# Mutating an antibody Fv against a DUF2007 domain protein

The target is a DUF2007 domain-containing protein from Flavobacteriaceae.

Target sequence: MTDSNFIKVYTGNFAVVKRIAIELNALDINPIIKDQSESAILGGFGGTLAPDFQEVFVHEDELERATEIINKVTKELKS

Starting Fv, with VH and VL each numbered sequentially: VH: QVQLQESGPGLVKPSETLSLTCTVSGYSNISKLNINWIRQPFGKGLEWMGYILPTDQTLFNPSLKNRVTISRDTSKNQFSLKLSSVTAADTAVYYCARTSSRDLLKYWGQGTTVTVSS VL: DIQMTQSPSSLSASVGDRVTITCRASQDISKYLNWYQQKPGKAPKLLIYYANKLQSGVPSRFSGSGSGTDYTFTISSLQPEDIATYFCQQVRSEPYTFGGGTKLEIK

In silico complex, binder last:
Amino acid sequence: MTDSNFIKVYTGNFAVVKRIAIELNALDINPIIKDQSESAILGGFGGTLAPDFQEVFVHEDELERATEIINKVTKELKS
Amino acid sequence: QVQLQESGPGLVKPSETLSLTCTVSGYSNISKLNINWIRQPFGKGLEWMGYILPTDQTLFNPSLKNRVTISRDTSKNQFSLKLSSVTAADTAVYYCARTSSRDLLKYWGQGTTVTVSS
Amino acid sequence: DIQMTQSPSSLSASVGDRVTITCRASQDISKYLNWYQQKPGKAPKLLIYYANKLQSGVPSRFSGSGSGTDYTFTISSLQPEDIATYFCQQVRSEPYTFGGGTKLEIK
């Protein structure tokens, strides 16, 4: 992990993260994706949350544009 | 120049809802901020309560059993914390903290003490 | 949840001493570990992130090391202003958990 100015903008399942990454890449925004699968493949209450949870980080200079895209994607999924 | 200040009632009765605000000054666009809430019972360690992301997505510590709500009001430059059904175990100093990059809690408020007592 | 076991819980040392504090995680946290200093009545202050990276403005006598589950925080030469409680925190996965703290005093 670097101390570059990267800000977390979303946490969720890999399918939504993949959609978000595609939309961001279309705007030439290259997010950093932190995959929790190595740590999240842990036994627990009848299985942990699916090991698919991922975190999306974008550079602070891209934050406003990225937030707009992410909010659009997540709003579409709720409707 | 950016400053965080927690505020709210110092005394809350058991079973009621604790309500705190984190007011941001010296910064015009709090929609870009990640704010975490952390508490510290007296003489004890720190407990992460949850955060709100610039996308307004929230995530909470499961140990709080869905009693926590975190929200943002950009018109007031404020973040809010609500903790329902409080007990004496919820007596603590409450902090809001802003991340600087990734998950680094670099900027903290001064903290506000909340006592849960009859 | 990832449990953080911090030791010792308290420590007395003299000015100029080398001080060492440890944190053990219940599972691999891949260096996603921060160290904080908290002086009485104040909020915690970030000193070290990603196990061994010094936050800007923090004196070079502070350092961190470790990987996997075992992490170490070191003050190479204790100064009077270093009286505080020190905490580790894992940020590998939510909920972000803290060690129990080490209260450091000067003899």
């Amino acid at each position: 992990m670097t101390d570059s100015n990267f800000i977390k903008v979303y946490t969720g399942n890999f399918a939504v993260v993949k959609r978000i990454a595609i939309e961001l890449n279309a705007l030439d925004i290259n997010p950093i994706i932190k995959d929790q699968s190595e740590s999240a493949i842990l036994g627990g209450f009848g299985g942990t949350l699916a090991p698919d949870f991922q975190e999306v980080f974008v550079h602070e200079d891209e934050l406003e544009r990225a937030t707009e895209i992410i909010n659009k994607v997540t709003k579409e999924l709720k409707s | 120049q950016v400053q965080l200040q927690e505020s709210g009632p110092g005394l809350v009765k058991p079973s009621e809802t604790l309500s705190l605000t984190c007011t941001v000054s010296g910064y015009s666009n709090i929609s870009k901020l990640n704010i975490n809430w952390i508490r510290q019972p007296f003489g004890k360690g720190l407990e992460w309560m949850g955060y709100i992301l610039p996308t307004d997505q929230t995530l909470f510590n499961p140990s709080l059993k869905n009693r926590v709500t975190i929200s943002r009001d950009t018109s007031k430059n404020q973040f809010s914390l609500k903790l329902s059904s409080v007990t004496a175990a919820d007596t603590a100093v409450y902090y809001c903290a802003r991340t600087s990059s990734r998950d680094l809690l670099k900027y903290w408020g001064q903290g506000t003490t909340v006592t849960v007592s009859s | 949840d990832i449990q953080m076991t911090q030791s010792p819980s308290s420590l007395s040392a003299s000015v100029g001493d080398r001080v060492t504090i440890t944190c053990r995680a219940s599972q691999d946290i891949s260096k996603y570990l921060n160290w904080y200093q908290q002086k009485p009545g104040k909020a915690p202050k970030l000193l070290i992130y990603y196990a061994n990276k010094l936050q800007s403005g923090v004196p070079s006598r502070f350092s961190g090391s470790g990987s996997g589950t075992d992490y170490t925080f070191t003050i190479s030469s204790l100064q009077p202003e270093d009286i505080a409680t020190y905490f580790c925190q894992q940020v590998r996965s939510e909920p972000y958990t803290f060690g129990g703290g080490t209260k450091l005093e000067i003899k």

All structures and outcomes here come from prediction rather than measurement, and real binding may differ.

## 1. VH N34T, VH Q57E and VH S100D

This mutant ranks far worse than the starting design, and the model cannot place it reliably on the target. In the starting complex, VH Q57 in CDR-H2 lies against target Y10 and T11 and hydrogen bonds to the T11 backbone, while VH N34 and S100 only graze the same strand. The added negative charge may be unwelcome on this acidic target, but we cannot single out one mutation.

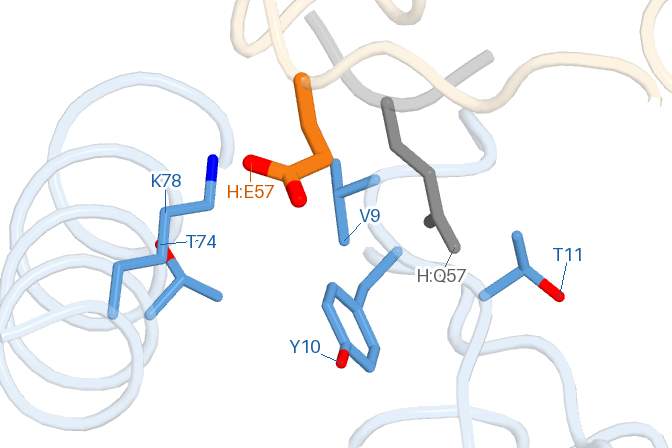
VH Q57E beside target V9, Y10 and T11, with the old side chain in gray, the new one in orange and target residues in blue. In every panel, a dashed line is a polar contact in that particular model; the text goes by what most predictions agree on, which may be fewer bonds.

## 2. VL Y49R, VL K53A and VL R92K

The mutant ranks about level with the starting design, which stays. VL R92 in CDR-L3 hydrogen bonds to target K34 and the D35 backbone, whereas lysine rests against Q36 instead. VL position 49 brushes target D3 as either tyrosine or arginine, and VL K53A removes a faint contact with M1. These edge contacts appear to have some latitude.

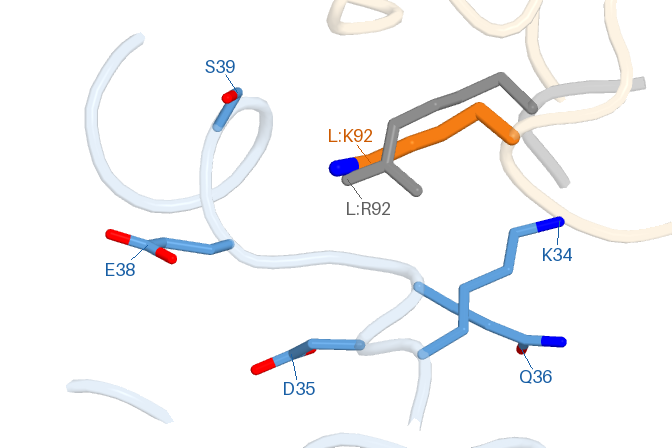
VL R92K near target K34, D35 and Q36.

## 3. VH T55S

This single mutation ranks far worse, leaving no dependable model of the complex. VH T55 in CDR-H2 hydrogen bonds to the backbone of target V9 and fits between that strand residue and T67 and I70 on the helix. Serine keeps the hydroxyl but lacks the methyl group, which probably fills this space and holds the hydroxyl in position.

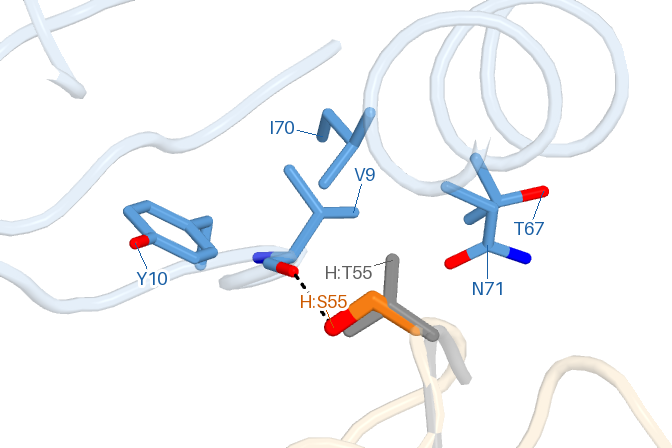
VH T55S with target V9, T67 and I70.

## 4. VH K32S, VH L53S and VL Y50I

These mutations together underperform in silico, and the binding mode becomes uncertain. VH K32 in CDR-H1 leans on target L63, and VH L53 in CDR-H2 covers the strand from K8 to Y10. VL Y50 has no persistent contact. Both serines remove aliphatic surface from the interface, a plausible cause of the decline.

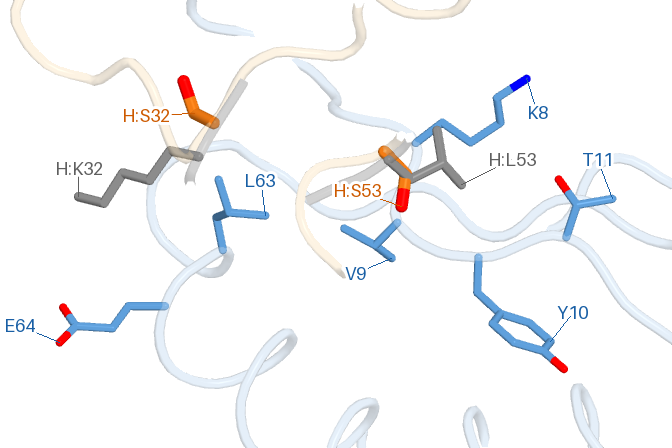
VH L53S and VH K32S near target K8, V9, Y10 and L63.

## 5. VH D103F, VL Y49L and VL R92H

The mutant ranks far lower, with no trustworthy placement on the target. VH D103 in CDR-H3 forms a salt bridge with target K8, though it also sits near the like-charged E55. Phenylalanine puts a bulky, uncharged ring into that polar site. This is my main suspect, since the two VL positions tolerated other replacements in mutant 2, but it is not tested alone.

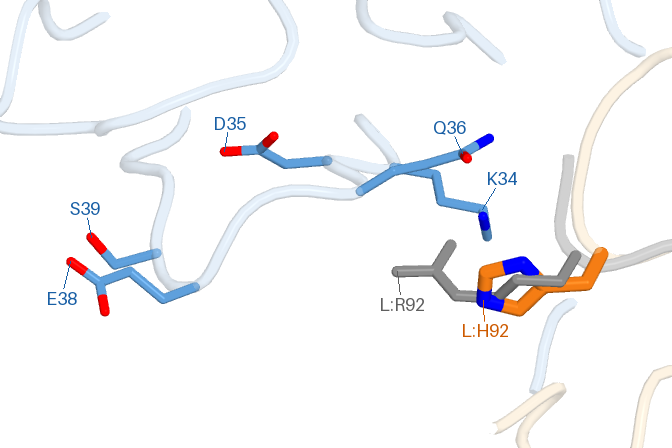
VL R92H beside target K34, D35 and Q36.

## 6. VH N34T, VH L53I and VH Q57N

This combination is predicted to bind far worse, and its pose is unresolved. All the original residues face the target strand running from I7 to T11. Isoleucine branches closer to the backbone than VH L53, and asparagine has less reach than VH Q57, so either could spoil the fit. VH N34T, shared with mutant 1, could also contribute.

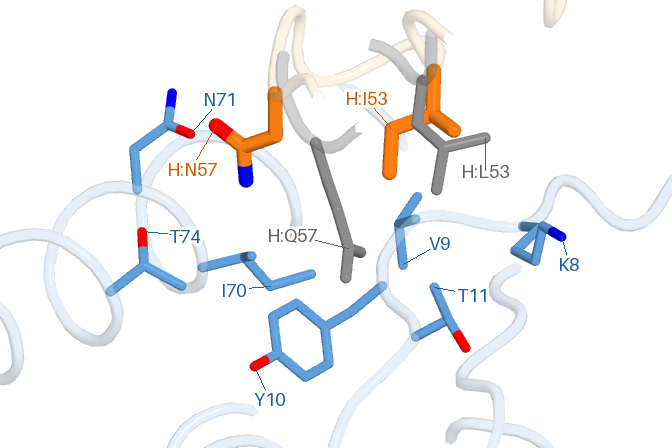
VH L53I and VH Q57N along target K8, V9, Y10 and T11.

## 7. VH K32R, VH T99E and VL E94H

This mutant outperforms the starting design in silico and becomes the best design so far, so all three mutations carry forward. VH R32 keeps the lysine's contact with target L63 and adds a hydrogen bond to the E60 backbone and a salt bridge to E64. In CDR-H3, VH E99 pairs with target K8, where threonine made no lasting contact.

In CDR-L3, VL E94 paired with target K8 and hydrogen bonded to Q36, but lay close to the negative E55. Histidine gives up those bonds and instead rests against E55 and hydrogen bonds to it. One reading is that K8 gains a replacement acidic partner while a repulsion disappears, though the individual contributions are unknown. The gain comes despite VH Y51 losing its bond to K8 and VH R102 losing contact with F6 and F57.

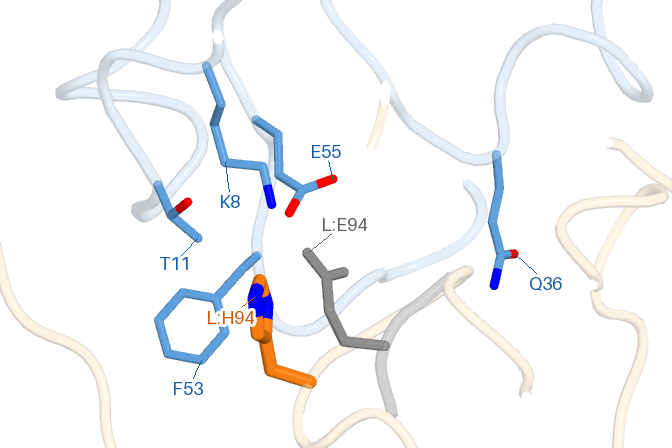
VL E94H among target K8, Q36 and E55.

## 8. VH D103G, VH K106A and VL Y32N

The mutant ranks worse than the best design so far, and the Fv shifts on the target. VH D103 now bridges to both target K8 and K34, while VL Y32 in CDR-L1 lies against K34. Glycine and asparagine keep none of these contacts, and VH position 106 has no stable contact before or after. Losing support around the target lysines probably outweighs any relief from removing an acid near E55.

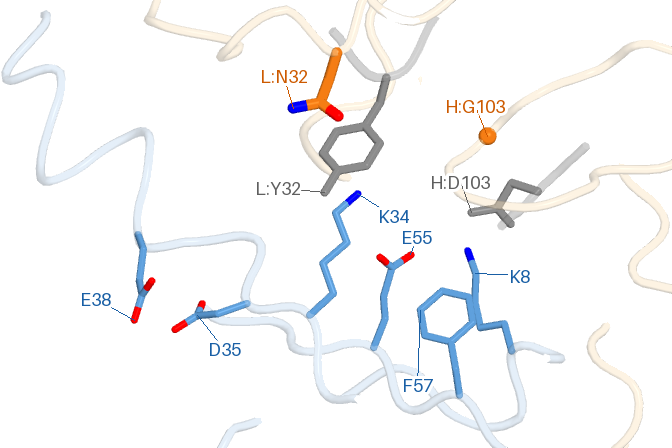
VH D103G and VL Y32N near target K8, K34 and E55.

## 9. VH L53A

Alanine here ranks lower. Leucine spans target K8, V9 and Y10, whereas alanine only just reaches K8. VH N34 gains a hydrogen bond to the K8 backbone, and VL R92 loses contact with Q36. The result suggests that the leucine's nonpolar cover over the strand matters in its own right.

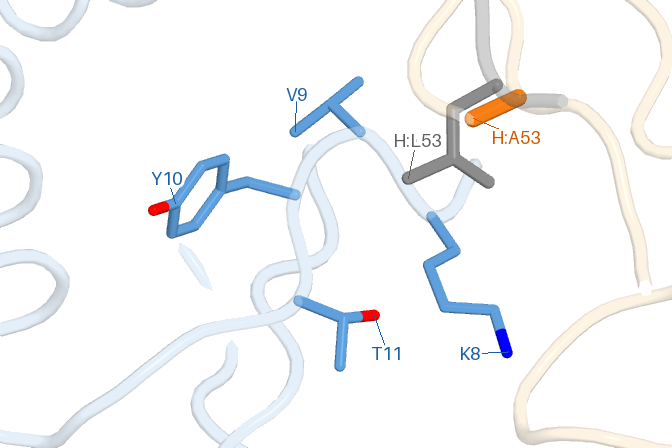
VH L53A over target K8, V9 and Y10.

## 10. VH R32L

Leucine underperforms arginine in silico. It touches target L63 and E64 but can make neither the hydrogen bond to the E60 backbone nor the salt bridge to E64. Nonpolar contact alone seems insufficient on this acidic helix, even with VH R102 regaining its backbone bond to F6.

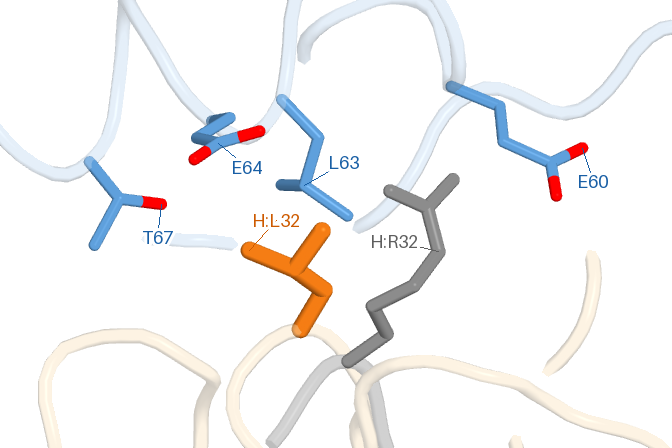
VH R32L against target E60, L63 and E64.

## 11. VH P54V

This mutant is predicted to bind better and becomes the best design so far. Proline in CDR-H2 contacts target I7 and L63, while valine contacts V9 and L63, bridging strand and helix in a different way. VH N34 gains a hydrogen bond to the K8 backbone, and VH R102 recovers its backbone bond with F6 and reaches I32. Valine may fit this hydrophobic patch more closely, or removing the proline ring may let the loop settle.

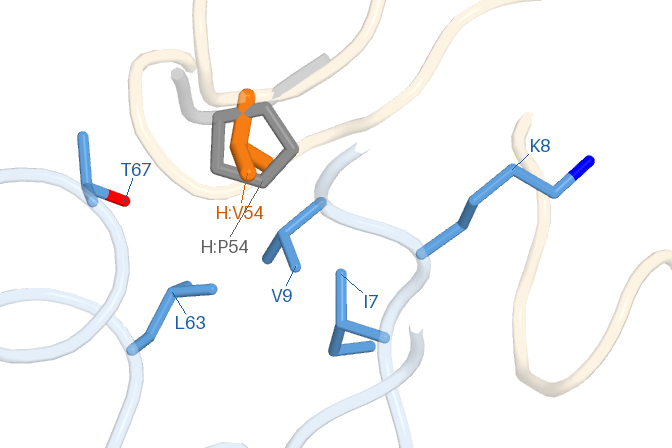
VH P54V with target I7, V9 and L63.

## 12. VH R32H

Histidine ranks worse than the best design so far, which now includes VH V54. In that design, VH R32 touches target L63 and bonds to the E60 backbone, although the E64 salt bridge is no longer seen. Histidine keeps only the L63 contact, probably because it lacks the reach, and VL H94 also loses contact with target T11.

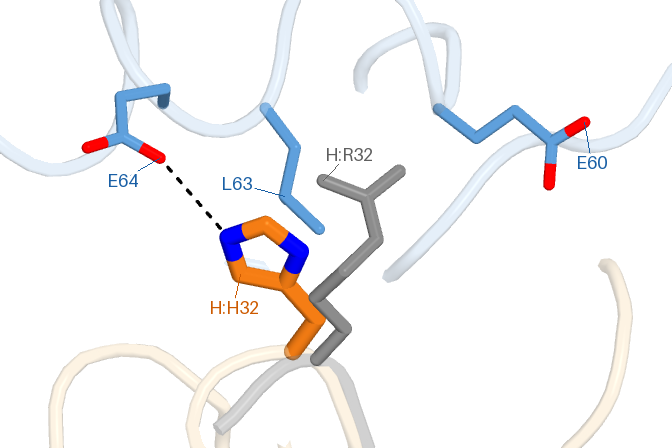
VH R32H near target E60, L63 and E64.

## 13. VH L53F, VH T55H and VL V91P

The mutant ranks far worse, and no convincing complex emerges. Rings replace VH L53 and T55, both closely fitted around target V9, so crowding is a reasonable guess. Proline could also distort CDR-L3, where the VL V91 backbone hydrogen bonds to target K34.

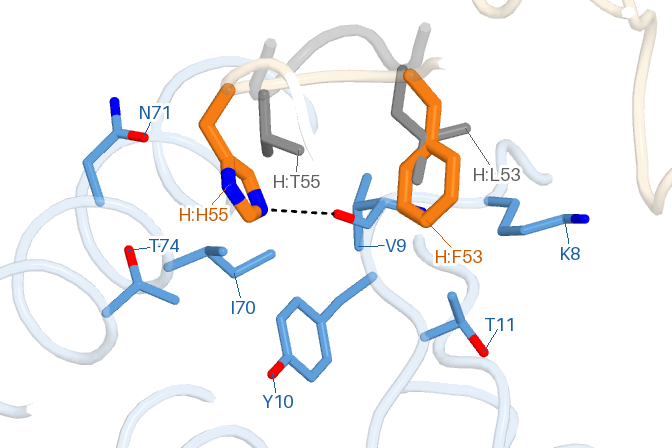
VH T55H and VH L53F near target V9, Y10 and I70.

## 14. VH R32L

With VH V54 present, this mutation again ranks lower. Leucine contacts target L63 and E64 but forfeits the E60 backbone bond. New hydrogen bonds from VH Y51 to K8 and from VL H94 to Q36 do not make up the difference. The preference for arginine therefore holds in both backgrounds.

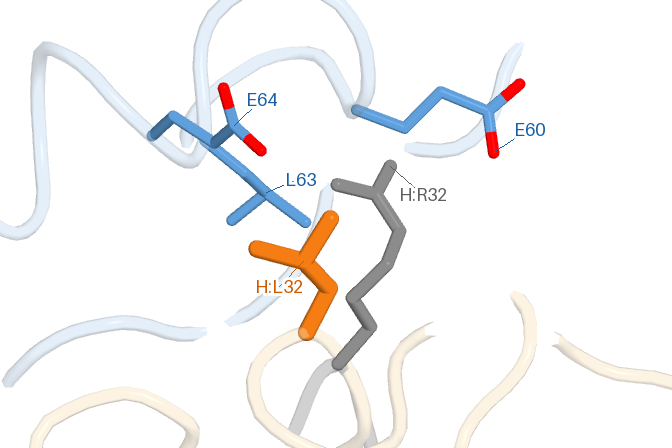
VH R32L beside target E60, L63 and E64.

## 15. VH R32Y, VH Q57S and VL Q27F

These changes are predicted to weaken binding. Tyrosine, like leucine, lies against target L63 and E64 without bonding to E60. VH S57 preserves the bond to the T11 backbone but packs only against Y10, and VL F27 merely skims G43. VH V54 also loses its L63 contact. The outcome fits the pattern at VH position 32, though the other mutations may share responsibility.

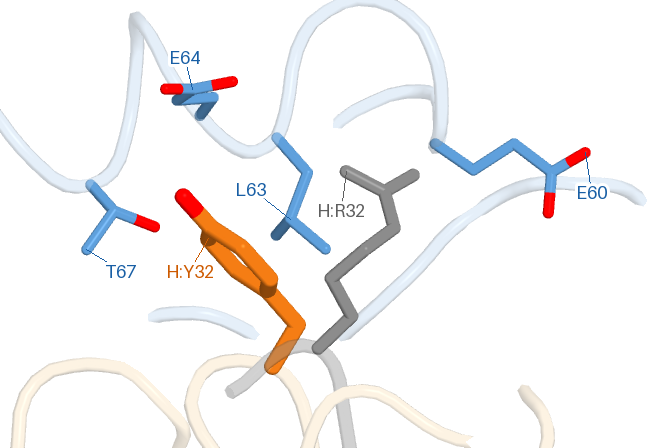
VH R32Y with target E60, L63 and E64.

## 16. VH Y51E, VL D28E and VL Y32N

This mutant underperforms in silico. VH Y51 in CDR-H2 lies along target K8 and hydrogen bonds to T11, and glutamate trades both for a salt bridge to K8. VL N32 retains little of the tyrosine's contact with K34, while VL position 28 stays out of the interface. VH R102 also loses its hold on F6 and I32. K8 already has acidic company, so another acid may be poor compensation for the lost aromatic packing.

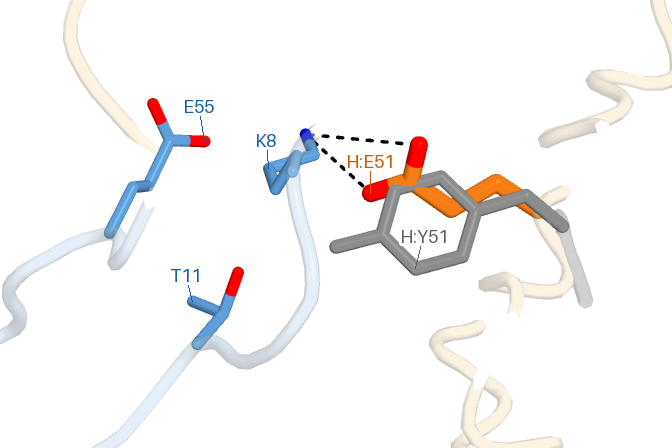
VH Y51E near target K8, T11 and E55.

## 17. VH N34S, VH L53S and VL Y32R

The mutant ranks far lower and cannot be positioned with confidence. The serines shorten VH N34, which bonds to the target K8 backbone, and VH L53, which covers K8 to Y10. Arginine at VL position 32 would bring positive charge toward target K34. Each could hurt, and mutant 9 already shows a cost for truncating the leucine.

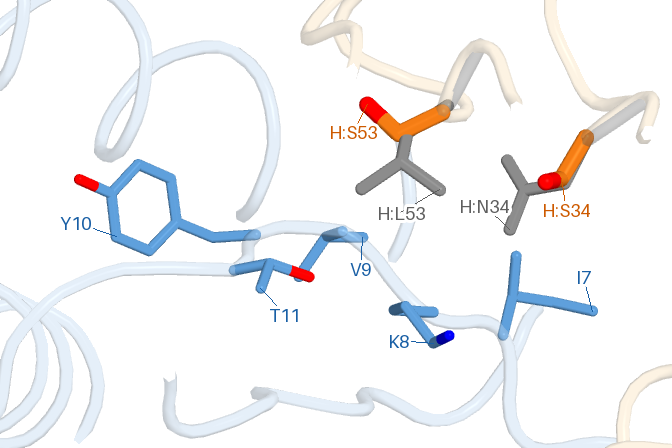
VH L53S and VH N34S, laid onto the earlier design's pose, with target I7, K8, V9 and Y10.

## 18. VH R32S

Serine ranks worse than arginine. It loses the bond to the target E60 backbone and hardly reaches L63. A small polar residue apparently supplies neither the length nor the packing that this site favors.

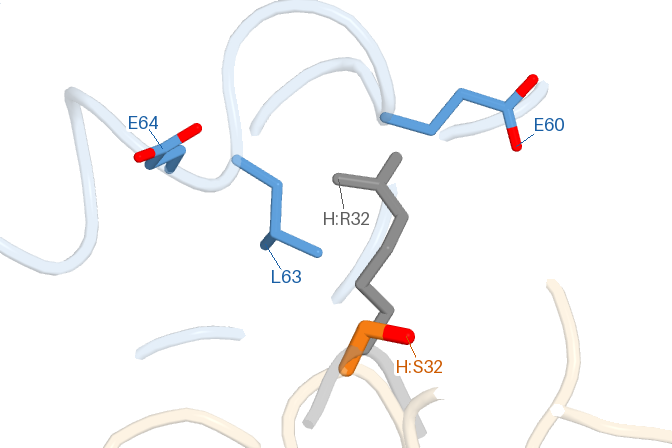
VH R32S near target E60, L63 and E64.

## The final design and the target's preferences

The best design overall is mutant 11, carrying VH K32R, VH P54V, VH T99E and VL E94H. It ranks far better than the starting design, and its predicted interface is moderately confident.

Final sequences: VH: QVQLQESGPGLVKPSETLSLTCTVSGYSNISRLNINWIRQPFGKGLEWMGYILVTDQTLFNPSLKNRVTISRDTSKNQFSLKLSSVTAADTAVYYCARESSRDLLKYWGQGTTVTVSS VL: DIQMTQSPSSLSASVGDRVTITCRASQDISKYLNWYQQKPGKAPKLLIYYANKLQSGVPSRFSGSGSGTDYTFTISSLQPEDIATYFCQQVRSHPYTFGGGTKLEIK

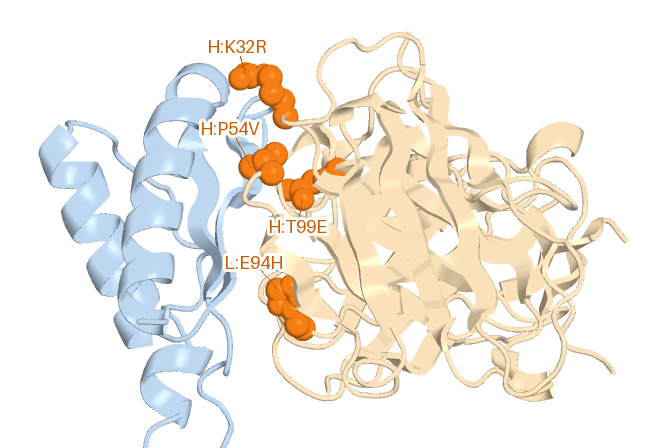
The final complex, with the target in pale blue, the Fv in pale orange and side chains that differ from the start as orange spheres.

The predictions favor a close fit of CDR-H2 against the target's K8 to T11 strand and the neighboring helix. That means leucine at VH 53 for nonpolar cover, valine rather than proline at VH 54, and threonine at VH 55, with both its hydroxyl and its methyl. VH N34 and Q57 add hydrogen bonds to the strand backbone, as VH S101 and R102 do at F6. At VH 32, the favored residue is arginine, long enough to lie across target L63 and bond to the E60 backbone.

Around target K8 and K34, the models favor the acidic VH D103 together with the tyrosines VH Y51 and VL Y32, although these were only replaced in combinations. Histidine at VL 94 appears to suit target E55. It arrived with VH E99, whose salt bridge to K8 is not seen in the final model, so neither has a separately established benefit.

The predictions argue against shrinking VH L53 or T55 and against replacing VH R32 with leucine, histidine or serine. More tentatively, they also disfavor crowding target V9 with rings and stripping the partners from the target's lysines.